# Side-chain replacements in a minibinder against Stenotrophomonas serine acetyltransferase

The starting design is a 65-residue helical minibinder that lays its second and third helices across a surface of loops on serine acetyltransferase from Stenotrophomonas.

Target sequence: MTEVPATETLLSLLNADLRAARAGAEPSLMSGLARYFVDPGFATVVRYRLSVFARRFGKVGRVLSKLMWLYNVRVSACYLSPSSRIGPGLFLPHAAAVVVGDGVVAGRDLQLYQSVTLGQRGTQYPCIGDGVIIFAGACVLGSLQVGDEAVVGANAVVLRSVPPRSTVAGVPARELAGK

Starting binder: SLEEMVRQLQELLARRPIMERGRRRMRKALDEAEAEIAAMRREGATPEDRAALRLILESVHEHLQ

The predicted pose of the binder on its target:
Amino acid sequence: MTEVPATETLLSLLNADLRAARAGAEPSLMSGLARYFVDPGFATVVRYRLSVFARRFGKVGRVLSKLMWLYNVRVSACYLSPSSRIGPGLFLPHAAAVVVGDGVVAGRDLQLYQSVTLGQRGTQYPCIGDGVIIFAGACVLGSLQVGDEAVVGANAVVLRSVPPRSTVAGVPARELAGK
Amino acid sequence: SLEEMVRQLQELLARRPIMERGRRRMRKALDEAEAEIAAMRREGATPEDRAALRLILESVHEHLQ
């Protein structure tokens, strides 16, 4: 995919993220401001979105993006690379020690529990579909696809592509009851 | 036991007021877990496999709270 459509405005992303954090409740400016100050996971997502958005403004924007990323790391202990591309509705139920590498691409409504790593193996990064849930401590590494609505079990180490709507677990991860 | 955990989660899922698409996804995950338990009973399972499955079930429980 070479370009994401106009649904990717900063405001549209933040509204979708807020809706995800509030279990579907309609977003508003006031609810977003309030949630930012009481929900560490939503706040971490907001700072990630700002870091990505800043990159649009040339060399100065890239410096500002790096500074926002560093601030996000200091306050949340999450390393969400501004070079990654994560669709609307990103939800971090327990924002702690989440790592998303530079080349990660993910669809809408991604849920990442604490201590999840989406990282490279060699020079390639995973591509994650829509509606995926990745439970605590899981690692998704390398050039692979995680299909839409897949579930990755806690502490799983995913080294091969995951079919849509499947559940994988273990080290190395394998499909439950499907093989 | 893992079987009891699956039954409890299936009951919780049926009663939880969540979005229907989320319910379908979790129901499918629980069905897969149930089938995996049956396979483990027939073929044996390592402690690691049992632990991985237990972690998934505990995670689903937390997700449904």

On helix 2, binder Arg25 hydrogen bonds to the backbone of target Gly131, Lys28 rests against target Arg165, Glu32 hydrogen bonds to target Thr167, and Glu36 forms a salt bridge with target Arg174. On helix 3, binder Ile56 covers target Gly153, Ala169 and Leu176, while Ser59, Glu62 and His63 meet a ring-rich patch formed by target His94, Tyr113 and Phe135.

Every structure and binding effect here is predicted by computation, not measured. Each design is made from and compared with the template, the best design up to that point. Replacements are always in the binder.

## Leu55Trp

Leu55Trp is predicted to impair binding. Leu55, on helix 3, only grazes target Ala154 and Asn155, and with tryptophan the binder has no reliable placement. The indole ring may be too large to fit beside this loop.

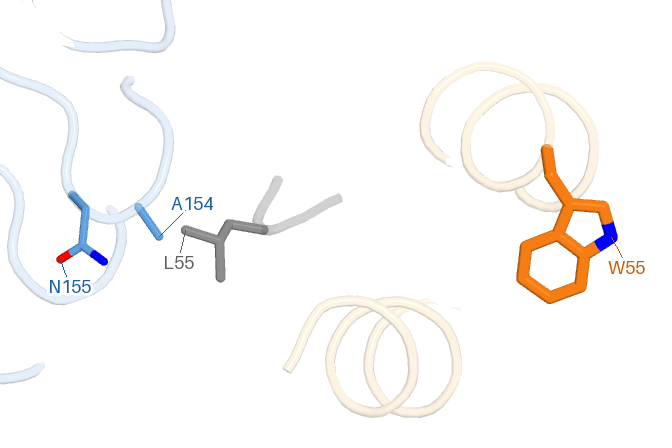
Leu55Trp overlaid on the template's pose, with the old side chain gray, the new one orange, and target Ala154 and Asn155 blue. These views use one predicted model apiece and draw its polar contacts as dashes; the description keeps to bonds found in a majority of the models.

## Ser59Val + Glu62His

Ser59Val + Glu62His gives a predicted loss. In the template, Ser59 lies against target Phe135 and Glu62 hydrogen bonds to target His94. The new pose is uncertain, so crowding by the branched valine and loss of the carboxylate are both possible causes.

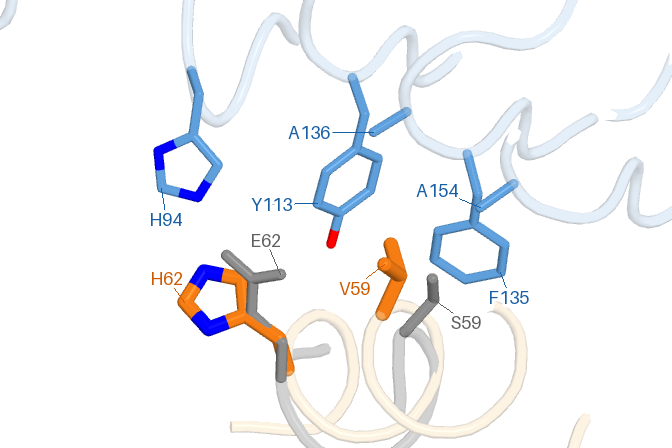
Ser59Val + Glu62His overlaid on the template's pose near target His94, Tyr113 and Phe135.

## Arg25Glu + Ser59Phe

With Arg25Glu + Ser59Phe, the design is predicted to bind worse. Arg25 contacts target Gly131, Ile133 and Val151, and Ser59 contacts target Phe135, but neither new side chain can be located with confidence. Glutamate might be repelled by nearby target Glu149, or phenylalanine might overfill the serine's space.

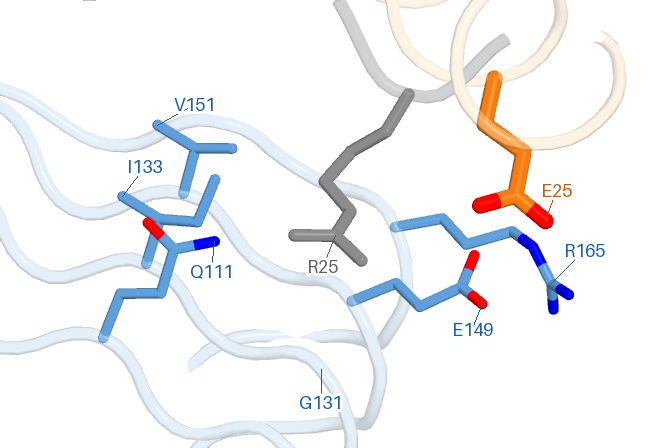
Arg25Glu overlaid on the template's pose near target Gly131, Ile133 and Glu149.

## Val60Ala

Val60Ala is predicted to be harmful. Val60 makes only glancing contact with target Phe135, which does little to explain why the alanine design lacks a dependable pose. Valine may instead support the binder's own packing around helix 3.

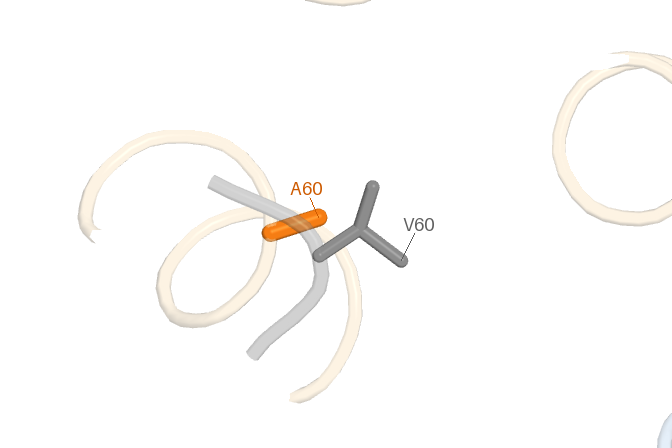
Val60Ala overlaid on the template's pose, with no target residue close enough to draw.

## Arg25Gln + His63Ile

Arg25Gln + His63Ile is predicted to diminish binding. It removes the arginine that bonds to target Gly131 and the histidine that bonds to target Tyr113 and leans on Phe135. Isoleucine's side chain cannot hydrogen bond, but the new complex is too uncertain to single out either replacement.

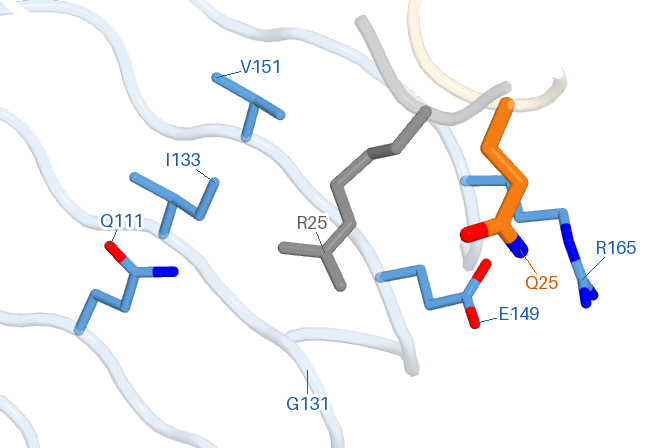
Arg25Gln overlaid on the template's pose beside target Gly131, Ile133 and Val151.

## Glu32Leu + His63Gly

A predicted loss follows Glu32Leu + His63Gly. Neither new residue can reproduce the old side-chain hydrogen bonds to target Thr167 and Tyr113, and no trustworthy pose emerges. Glycine may also loosen the end of helix 3.

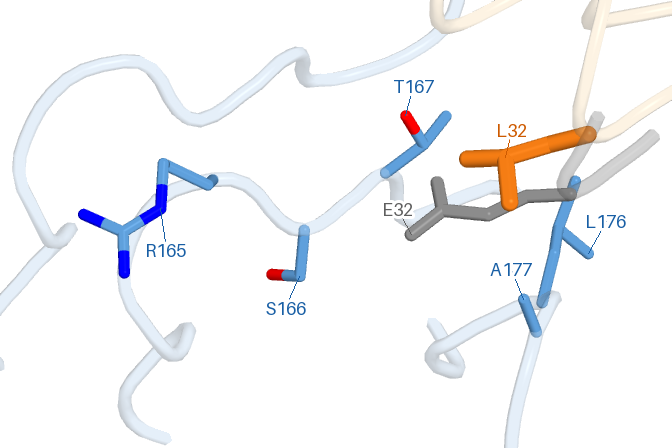
Glu32Leu beside target Ser166, Thr167 and Leu176.

## Lys28Arg

Lys28Arg is predicted to boost binding greatly. Arginine rests against target Arg165 as lysine does, and binder Glu32 gains contact with target Leu176. These small shifts do not fully explain the effect, though the flat guanidinium group may stack well on target Arg165, with nearby Glu149 offsetting the charge. This design becomes the template.

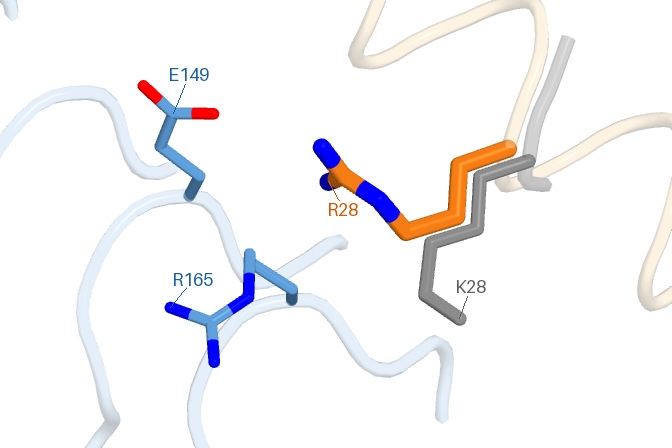
Lys28Arg with target Glu149 and Arg165.

## Gly22Asp + Glu32Asp

Gly22Asp + Glu32Asp is predicted to improve binding. Gly22 has no lasting target contact, whereas Asp22 brushes target Gln111 and Ile133. The shorter Asp32 gives up the bond to the backbone of target Thr167, but still hydrogen bonds to that residue and nestles against it and Leu176.

Elsewhere, binder Met19 settles on target Ala23 and Gly24, and Arg25 leaves target Val151. Replacing glycine may steady helix 2, and the shorter acid may fit more snugly, but their contributions cannot be separated. Both are carried forward.

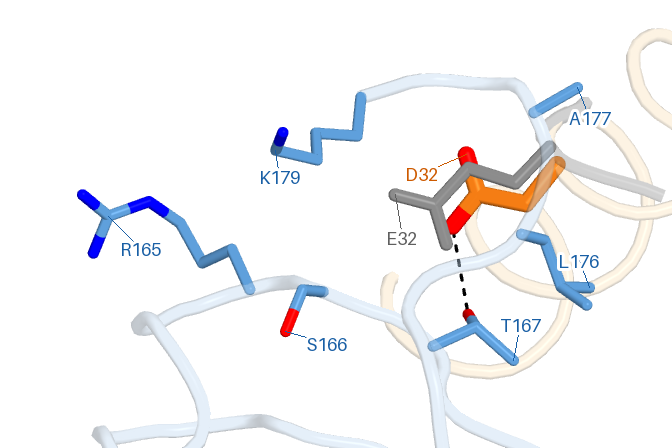
Glu32Asp with target Arg165, Thr167 and Leu176.

## Glu62Tyr + His63Ile

The Glu62Tyr + His63Ile design is predicted to bind far worse. Tyr62 loses the hydrogen bond to target His94 and finds no stable partner. Ile63 still touches target Tyr113, but without the hydrogen bond or the contact with Phe135. Farther away, binder Arg21 loses its salt bridge to target Glu149 and Ile56 parts from target Leu176, suggesting that the polar end of helix 3 helps align the whole interface.

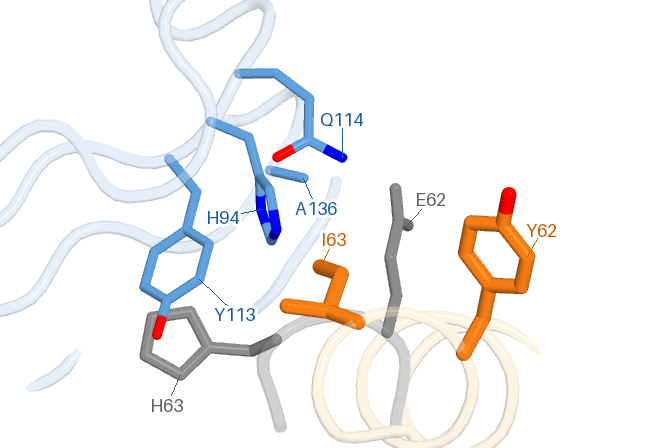
Glu62Tyr + His63Ile near target His94, Tyr113 and Gln114, with the old binder laid onto the new pose.

## Arg21Lys + Arg41Lys

Arg21Lys + Arg41Lys is predicted to be harmless, with no real gain. Arg21 forms salt bridges with target Asp109 and Glu149, while Lys21 keeps only the link to Asp109. Position 41 stays clear of the target either way. A positive charge near target Asp109 seems to suffice, and the template is unchanged.

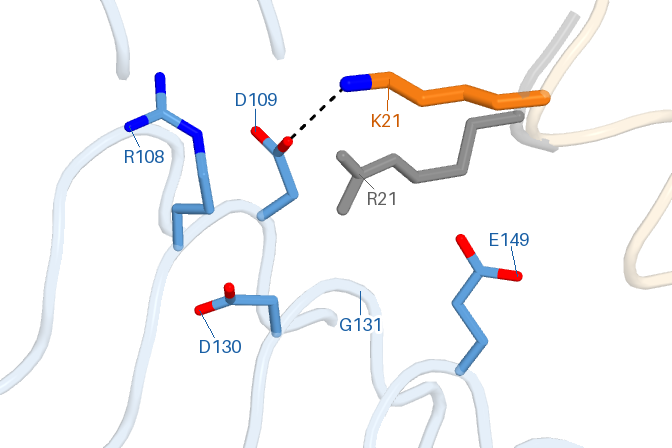
Arg21Lys with target Asp109 and Glu149.

## Leu13Asn + Arg21Lys

Leu13Asn + Arg21Lys brings a large predicted loss. The binder can no longer be placed reliably, although Leu13, on helix 1, makes no regular contact with the target. Since Arg21Lys is tolerated in the preceding design, Leu13Asn is the likelier cause, perhaps because a polar amide disrupts the binder's hydrophobic core.

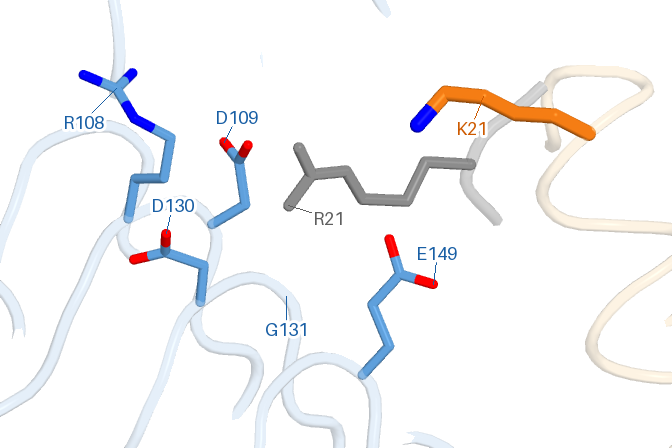
Arg21Lys overlaid on the template's pose near target Asp109 and Glu149.

## Arg25Ile

Arg25Ile is predicted to be helpful. Arginine bonds to the backbone of target Gly131 and lies along Gly131, Ile133 and Glu149, of which isoleucine retains only Glu149. Binder Leu55 gains contact with target Ala154, while Arg21 loses its bridge to target Glu149 and His63 leaves target Phe135.

The contacts do not readily explain the gain, though a compact nonpolar side chain may be cheaper to bury than a charged one. Ile25 joins the template.

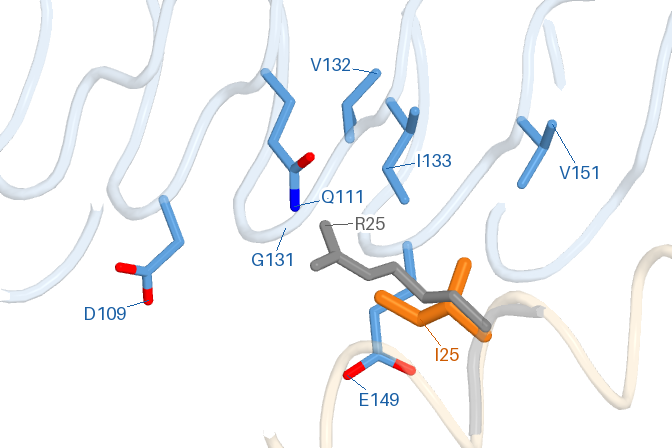
Arg25Ile with target Gly131, Ile133 and Glu149.

## Leu53Val

Leu53Val leaves predicted binding about the same. Leucine only skims target Leu176 and valine falls short of it, while binder Ala52 gains contact with target Ala169. The position appears peripheral, and the template keeps leucine.

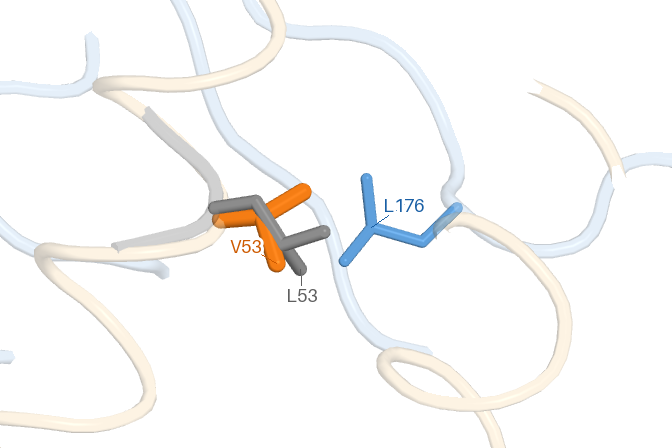
Leu53Val beside target Leu176.

## Asp32Ile + Asp49Tyr

Asp32Ile + Asp49Tyr is predicted to impair binding. Ile32 lies against target Ser166, Thr167 and Leu176 but lacks aspartate's hydrogen bond to Thr167. Tyr49 trades a salt bridge with target Arg174 for packing against Gly170 and Arg174 and a bond to the backbone of Pro172. Binder Ile25 reaches target Gly131, but Ile56 loses target Leu176. The added packing apparently fails to repay the lost interactions.

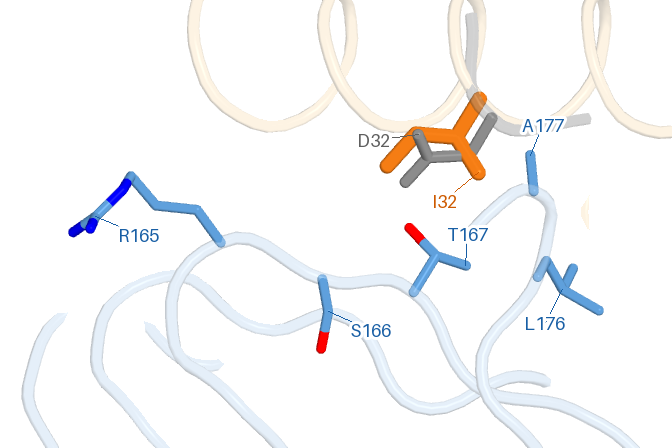
Asp32Ile with target Ser166, Thr167 and Leu176.

## Ala35Leu + Ser59Phe

Ala35Leu + Ser59Phe is predicted to be very harmful. In the template, Ala35 just reaches target Gly178 and Ser59 sits against target Phe135. Enlarging both leaves no convincing pose, which suggests crowding. Every design with a larger residue at 59 fares worse, though each also carries another replacement.

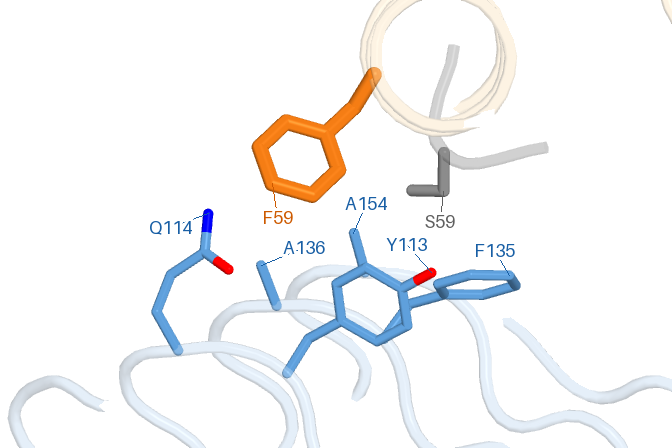
Ser59Phe overlaid on the template's pose near target Tyr113, Phe135 and Ala154.

## Ala33Trp

Ala33Trp is predicted to diminish binding sharply. Alanine hardly reaches target Leu176, whereas tryptophan spreads over target Phe135, Thr167 and Leu176, and binder Ile25 and His63 also gain contacts. However, binder Met26 loses target Phe135, Asp49 loses its bridge to target Arg174, and Leu55 leaves target Ala154. The ring probably acts as a wedge, making its own contacts at the expense of the surrounding fit.

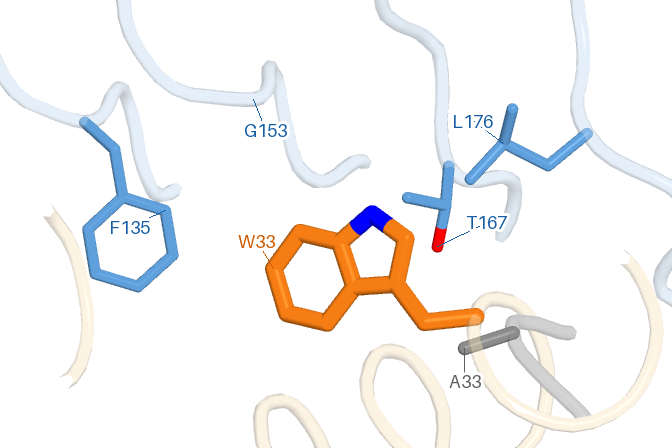
Ala33Trp with target Phe135, Gly153, Thr167 and Leu176.

## Leu53Val + Leu55Ala

Leu53Val + Leu55Ala yields a predicted gain. Position 53 stays in faint contact with target Leu176. Leu55 presses on target Ala154 and Asn155, whereas alanine merely brushes Ala154. Meanwhile binder Ala52 meets target Ala169, Ile56 reaches target Thr167, and Ser59 hydrogen bonds to the backbone of target Ala154.

Because Leu53Val alone is neutral on the same template, the gain points to Leu55Ala, whose smaller side chain may let helix 3 sit closer. Both replacements are kept.

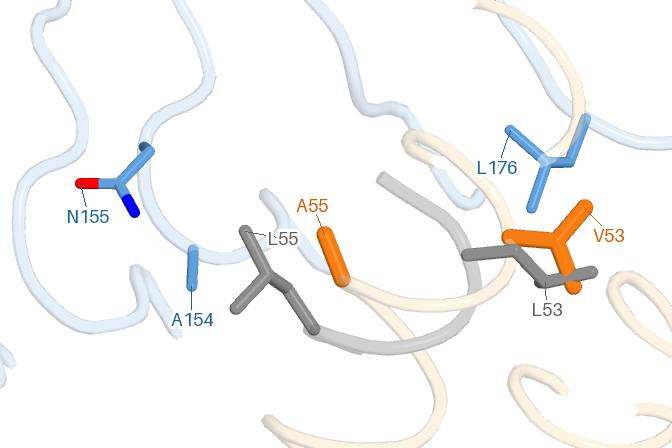
Leu53Val + Leu55Ala with target Ala154, Asn155 and Leu176.

## Gly22Asp + Arg25Ile + Lys28Arg + Glu32Asp + Leu53Val + Leu55Ala

The design carrying these replacements is the best overall and is predicted to bind far better than the start, with a confidently modelled interface.

Final binder: SLEEMVRQLQELLARRPIMERDRRIMRRALDDAEAEIAAMRREGATPEDRAAVRAILESVHEHLQ

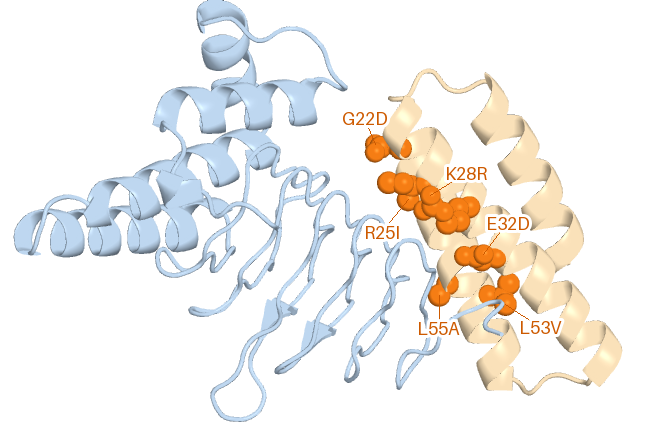
The final complex, with the target pale blue, the binder pale orange, and side chains that differ from the start as orange spheres.

## What the target wants from a binder

Along helix 2, the predictions favor positive side chains facing the target's acids: binder Arg21 (lysine is tolerated) at target Asp109, and Arg24 and Arg28 at target Glu149. Arginine is strongly preferred to lysine at 28, where it also lies against target Arg165, while isoleucine is preferred to arginine at 25. The binder's acids have partners too: Asp22 and Asp32 hydrogen bond to target Gln111 and Thr167 respectively, and Glu36 joins Asp49 of helix 3 in pairing with target Arg174.

Nonpolar packing comes from binder Met19 on target Ala23, Met26 on target Phe135, and Ala52 and Ile56 around target Ala169. Further along helix 3, the predictions favor small residues at 55 and 59, followed by the hydrogen-bonding Glu62 and His63 at target His94, Gln114 and Tyr113.

The predictions disfavor tryptophan at binder positions 33 and 55 and alanine at 60. Evidence from paired replacements also argues against bulk at 59, nonpolar residues at 32 and 63, and a polar residue at 13. On this surface, side chains that let both helices sit close tend to fare better than large ones that add contacts of their own.